Researcher: The target is Era, a GTP-binding protein from Alphaproteobacteria, or possibly one domain of it.
Target sequence: MAKPSLKSELWIKAQVRLCILQCRGAYIVVRGDPDAGAILVKLNKLDGTAQVLSQVFGIDGQRSWMISTGENPVAELDADLYISRQANRDPDIWVLEIEDPKGDYQLDAAPL
Starting minibinder: SLDAFKEIVEEAIDSGDPSAAEFIVALYQFLKSLTKDPELQKEIEEIGKKGLEEMEKREKEAQ

Modelled complex:
Amino acid sequence: MAKPSLKSELWIKAQVRLCILQCRGAYIVVRGDPDAGAILVKLNKLDGTAQVLSQVFGIDGQRSWMISTGENPVAELDADLYISRQANRDPDIWVLEIEDPKGDYQLDAAPL
Amino acid sequence: SLDAFKEIVEEAIDSGDPSAAEFIVALYQFLKSLTKDPELQKEIEEIGKKGLEEMEKREKEAQ
């Protein structure tokens, strides 16, 4: 049976606080629909590059992630242009930026 | 410190989200995995379980 997922705002706020616990910067760049807004995560490598992850849901309704900008980090401007295009298409979308210079942030390790 | 974790638990409780209990369990299990210190693991688990007890208490009072 598919389980209900957390409301988007709760999930986002939890991620920000989890980043604080790990001494990692995190910022809500775009606020979306608090209940069901789709979520984009920008992983800023702090070297002029970034990756963007898009929320997907599995058969059981569990939140999962795919890399929307490709396997390797892209120029941060290109990541921001991708994000801007998605936000223009979906006004309910959330954008969370996380600082990930070591490449070790794992969204899937917190099965929330 | 674990103050940020306590705040996450409290916000989840206050949210009324039907997934909040599973979230709290998953979260404290995850946080326990980030340390090998058994005293810190106990504290993390205690915070989580106390949150689950508070949720159960509020659920009964709402009936």
Where is the site?

Modeller: It spans the target's helix from Leu10 to Gln22, the loop before it, and the tail around Pro111. All structures here are computed, as is every verdict on whether binding rises, falls or holds.

Researcher: With the starting design as the reference, what does the binder mutant Phe5→Pro/Ile8→Phe do?

Modeller: It is predicted to impair binding. In the binder's first helix, Phe5 only grazes target Leu21, while Ile8 rests against Ala14, Arg17 and Leu18. The mutant cannot be placed reliably, so helix distortion by proline and crowding by phenylalanine are only possibilities.

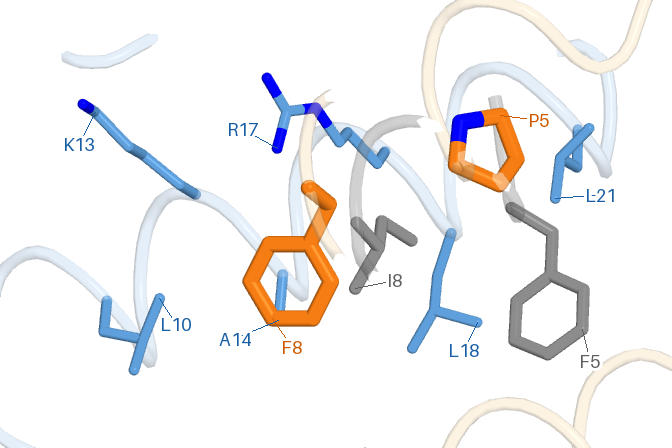
Phe5→Pro/Ile8→Phe near target Ala14, Arg17, Leu18 and Leu21, with old side chains gray, new ones orange and target residues blue. Only one of the repeated predictions is pictured each time, with dashes for its possible hydrogen bonds; some don't hold up in repeat predictions, and the text doesn't count them.

Researcher: What about Ala4→Pro?

Modeller: Predicted binding is much stronger. Alanine reaches only target Leu21, whereas proline also meets Arg17 and Ile20. Its ring probably adds nonpolar contact at little cost, since proline fits well at a helix's start. This becomes the reference.

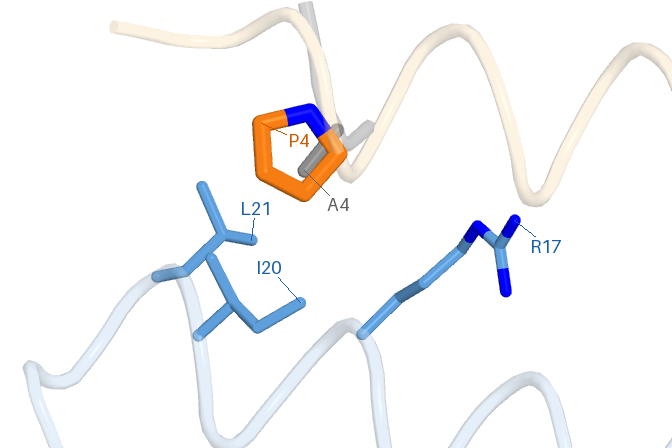
Ala4→Pro beside target Arg17, Ile20 and Leu21.

Researcher: And Ser15→Tyr/Ser19→Tyr?

Modeller: That is expected to hurt. Binder Tyr15 gains contacts, including a hydrogen bond to target Glu9. In the binder's loop, Tyr19 lies against target Lys3 and Pro4, giving up serine's hydrogen bond to the Pro4 backbone and its contact with Leu6. Those losses may outweigh the gains.

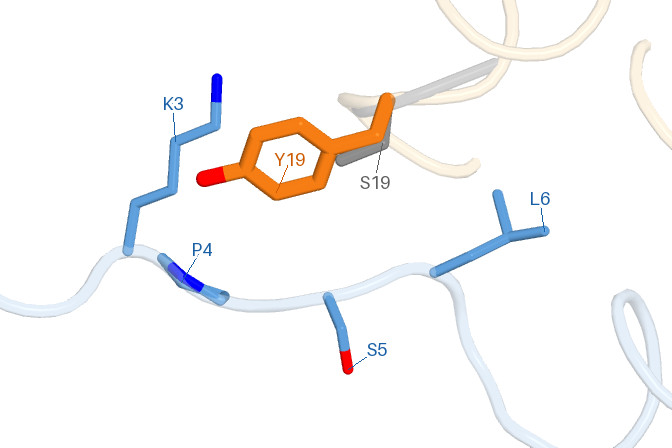
Ser19→Tyr with target Lys3, Pro4 and Leu6.

Researcher: How does Phe23→Ile fare, in the second helix?

Modeller: It is predicted to be very damaging. The ring spans target Leu6, Ala14 and Leu112, but isoleucine keeps only Leu6. Binder Asp17 and Ser19 also lose their hydrogen bonds to the target backbone, suggesting that the ring helps seat the neighboring loop.

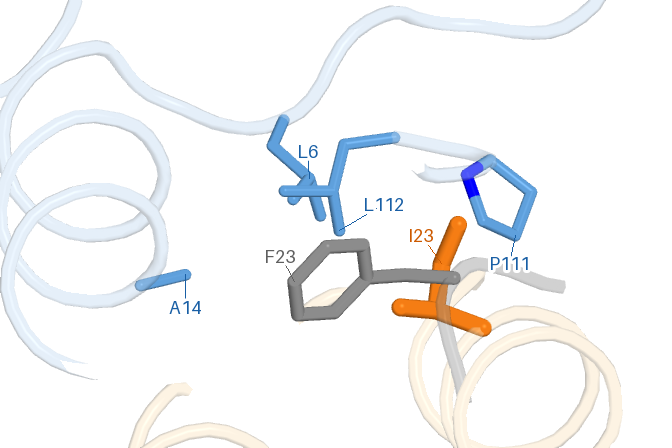
Phe23→Ile among target Leu6, Ala14 and Leu112.

Researcher: What happens with Leu2→Glu/Leu27→Tyr?

Modeller: Predicted binding is far weaker, and the binder's placement becomes uncertain. Its Leu2 hardly reaches target Leu21, while Leu27 sits against Leu18. Tyrosine may be too bulky there, but the two substitutions cannot be separated.

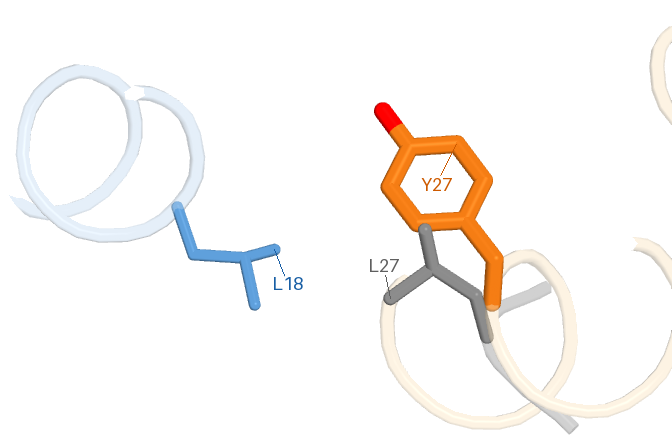
Leu27→Tyr near target Leu18, with the mutant overlaid on the reference pose.

Researcher: And Phe5→Ile/Asp17→Glu?

Modeller: It is far inferior by the score, with no dependable binding arrangement. In the reference, binder Asp17 touches target Leu6, Lys7 and Leu10 and hydrogen-bonds to the Lys7 backbone. A longer side chain might spoil that geometry, though losing Phe5 could also disturb the binder's fold.

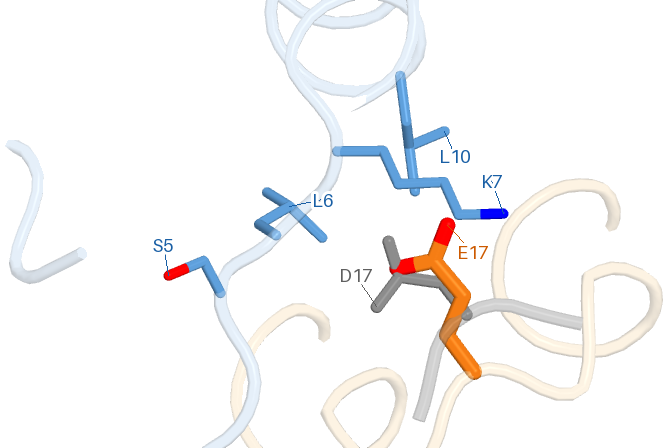
Asp17→Glu beside target Leu6, Lys7 and Leu10.

Researcher: What does Glu11→Ala/Glu22→Arg do?

Modeller: It is predicted to impair binding. Binder Glu11, in the first helix, loses its salt bridge to target Arg17. Glu22, in the second, loses its bridge to Lys3, leaving arginine beside a like charge. Either loss could contribute.

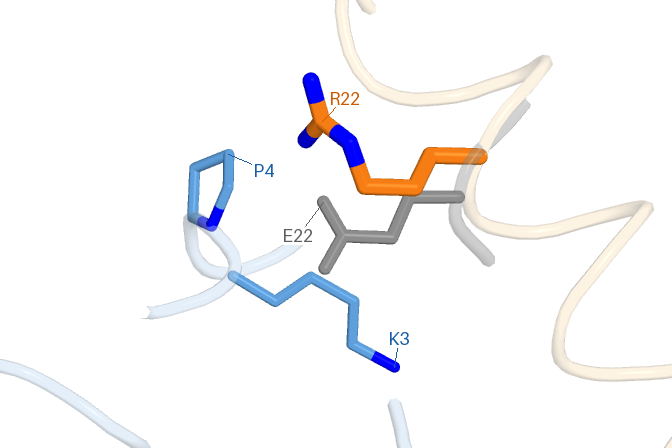
Glu22→Arg near target Lys3 and Pro4.

Researcher: How about Ala12→Pro?

Modeller: That is expected to hurt badly. Binder Ala12 touches target Leu10 from well inside the first helix. The mutant has no trustworthy pose, plausibly because proline breaks the helix's backbone hydrogen bonding.

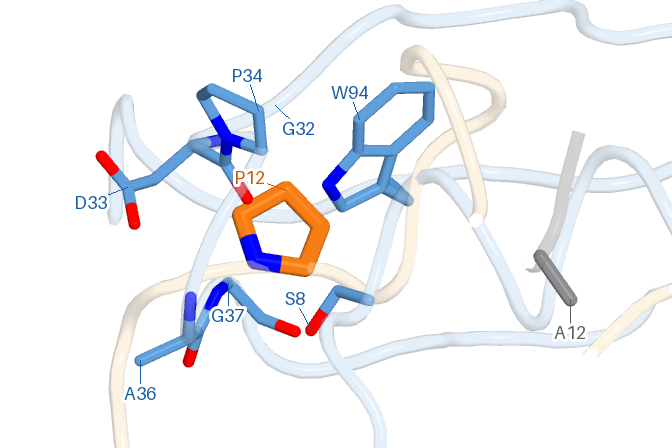
Ala12→Pro overlaid on the reference pose, with target residues including Ser8, Asp33 and Trp94.

Researcher: And Glu11→Asp/Ala26→Ser?

Modeller: The pair is predicted to improve binding and becomes the reference. Aspartate keeps the salt bridge to target Arg17 with a shorter, less flexible side chain. In the second helix, Ser26 lacks alanine's steady contact with target Pro111, and binder Phe23 leaves Leu112. These contacts don't explain the gain, and neither substitution can be credited alone.

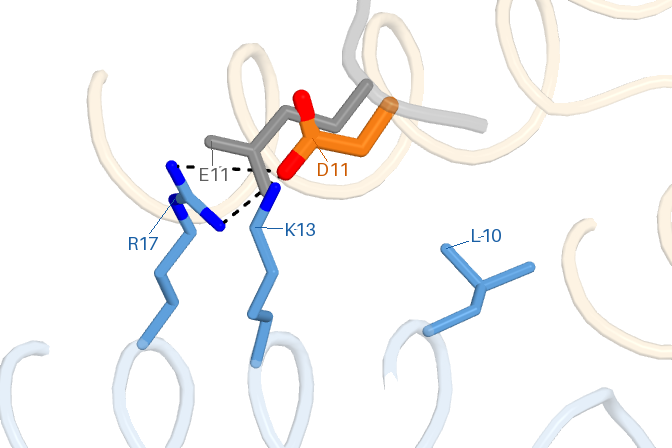
Glu11→Asp with target Leu10, Lys13 and Arg17.

Researcher: What about Phe30→Tyr?

Modeller: Predicted binding is about unchanged, so phenylalanine stays. On the second helix, tyrosine extends the contact from target Ala109 to Ala110 and Pro111, while binder Phe23 trades Ala14 for Leu112. There seems to be room for the hydroxyl, but little use for it.

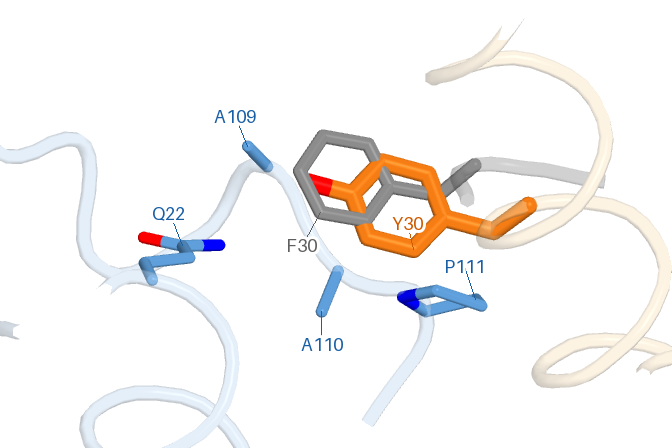
Phe30→Tyr beside target Ala109, Ala110 and Pro111.

Researcher: And Ala12→Ser?

Modeller: It is predicted to be tolerated, without gain, and the reference stands. The contact with target Leu10 fades, while binder Phe23 regains Leu112. This suggests that proline's problem here lies in the backbone.

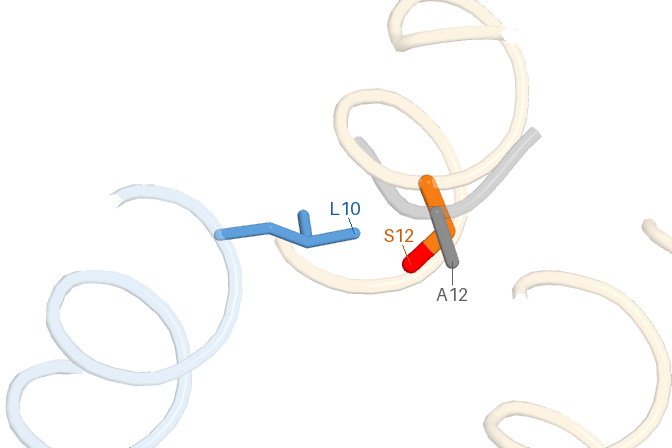
Ala12→Ser near target Leu10.

Researcher: How does Glu22→Asp/Phe23→Asp compare?

Modeller: Predicted binding is much weaker, with no reliable placement. Binder Glu22 has no persistent target contact in this reference, but Phe23 lies against Leu6 and Ala14. Putting a charge on that nonpolar patch is the likelier cause, consistent with the cost of losing the ring to isoleucine.

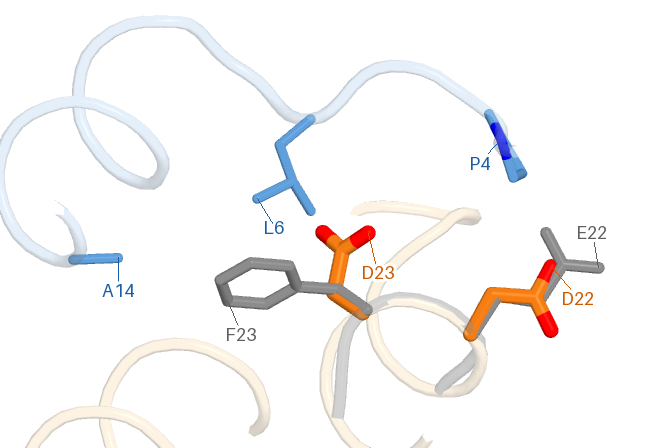
Glu22→Asp/Phe23→Asp overlaid on the reference pose, near target Pro4, Leu6 and Ala14.

Researcher: What does Asp11→Gln do?

Modeller: It is inferior by the score. The salt bridge to target Arg17 becomes a hydrogen bond from a neutral amide. With glutamate and aspartate both forming the bridge, this single substitution suggests that the negative charge matters.

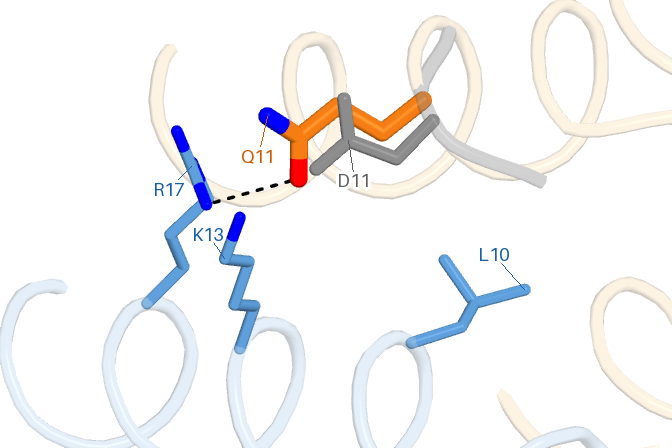
Asp11→Gln with target Leu10, Lys13 and Arg17.

Researcher: And Leu31→Ala?

Modeller: It is predicted to be advantageous and becomes the reference. This second-helix position loses its contact with target Leu21, but binder Phe23 gains Pro111 and Leu112, and Leu27 gains Pro111. Removing bulk may let the helix settle toward the target's tail.

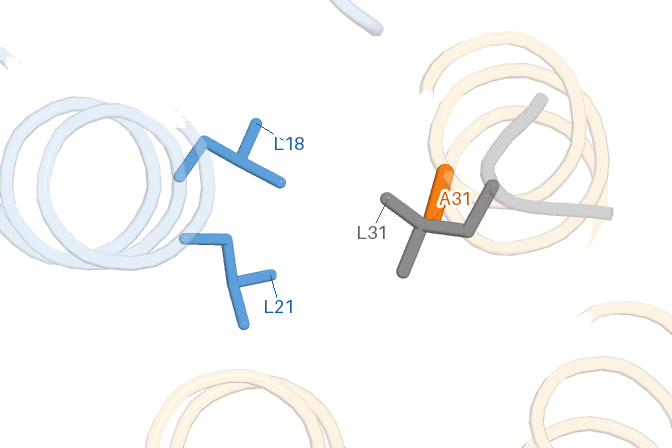
Leu31→Ala near target Leu18 and Leu21.

Researcher: What does Phe30→Tyr do in this background?

Modeller: It is predicted to be neutral, so it is not carried forward. Phenylalanine already meets target Leu18, Ala109 and Pro111. Tyrosine adds Ala110, while binder Leu27 loses Pro111. Either ring seems to serve.

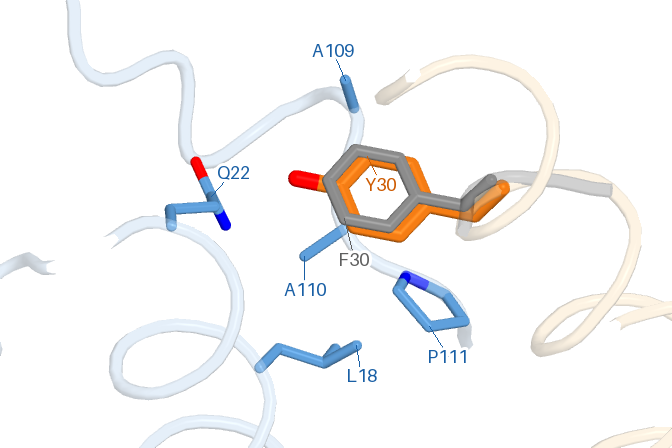
Phe30→Tyr among target Leu18, Ala109, Ala110 and Pro111.

Researcher: How about Ser19→Leu/Leu27→Val?

Modeller: That is expected to help, and it becomes the reference. Binder Leu19 gives up the hydrogen bond to target Pro4 but lies along Ser5 and Leu6, keeping the Leu6 contact that tyrosine loses. Val27 only brushes Leu18, and the salt bridge from binder Glu22 to Lys3, present in the preceding reference, disappears. Better nonpolar fit in the loop or less crowding in the helix could be responsible.

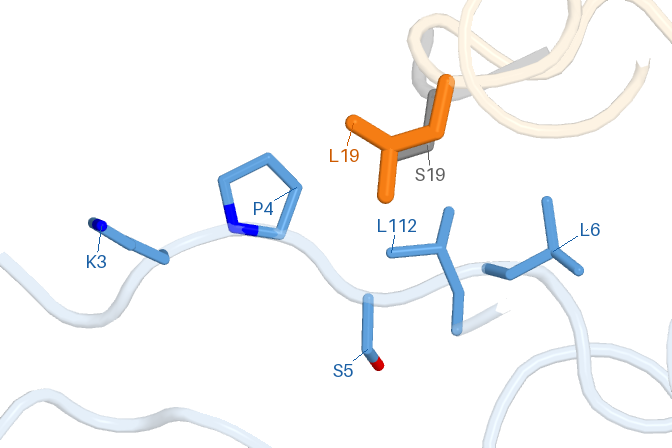
Ser19→Leu with target Pro4, Ser5 and Leu6.

Researcher: And Pro4→Glu/Ile8→Leu?

Modeller: It is predicted to impair binding severely. Binder Glu4 forms a salt bridge with target Arg17 and still touches Ile20 and Leu21, while Leu8 keeps isoleucine's partners. The contacts don't account for the drop. Losing proline's rigid nonpolar ring may matter, as may leucine's different shape.

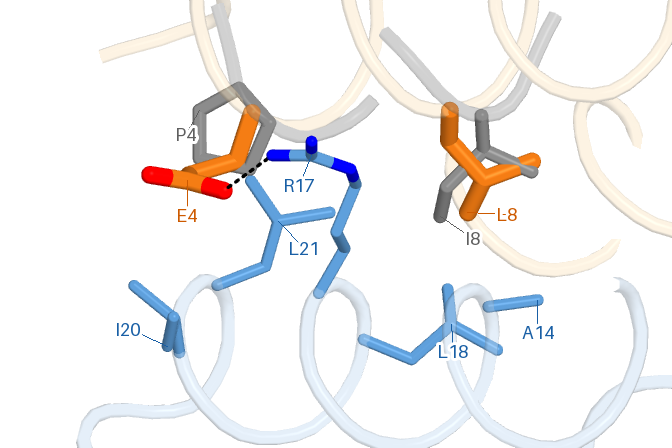
Pro4→Glu/Ile8→Leu against target Ala14, Arg17, Leu18, Ile20 and Leu21.

Researcher: Which design is best overall?

Modeller: The one carrying Ala4→Pro/Glu11→Asp/Ser19→Leu/Ala26→Ser/Leu27→Val/Leu31→Ala. Its predicted binding is far stronger than the starting design's, and its interface is modelled with confidence.
Final sequence: SLDPFKEIVEDAIDSGDPLAAEFIVSVYQFAKSLTKDPELQKEIEEIGKKGLEEMEKREKEAQ

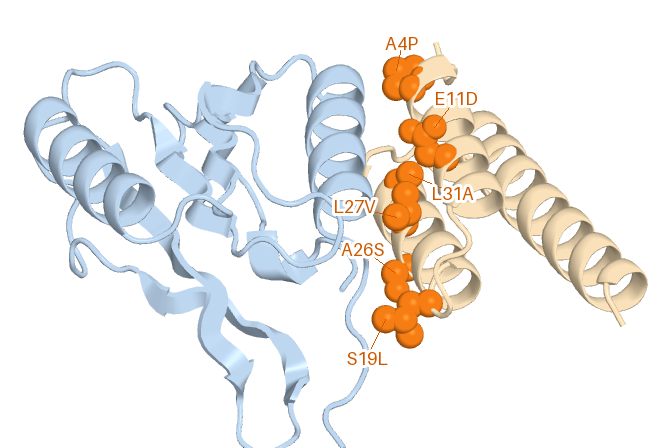
The final complex, with the target pale blue, the binder pale orange and side chains that differ from the start as orange spheres.

Researcher: What does this target want from a binder?

Modeller: The predictions favor compact nonpolar groups along the target's helix: binder Pro4 against Ile20 and Leu21, and Ile8 against Ala14 and Leu18. They also favor acidic residues near target Arg17, supplied by binder positions 7 and 11. The binder's loop holds the Lys7 backbone through Asp17 and covers Leu6 with Leu19, although positions 8, 17 and 19 change only in paired substitutions.

On the second helix, the predictions favor phenylalanine at 23 over the target's Leu6 patch, either phenylalanine or tyrosine at 30, and a small side chain at 31. They argue against proline inside the first helix, a neutral residue at 11 and losing the ring at 23. Extra contacts alone do not ensure stronger predicted binding.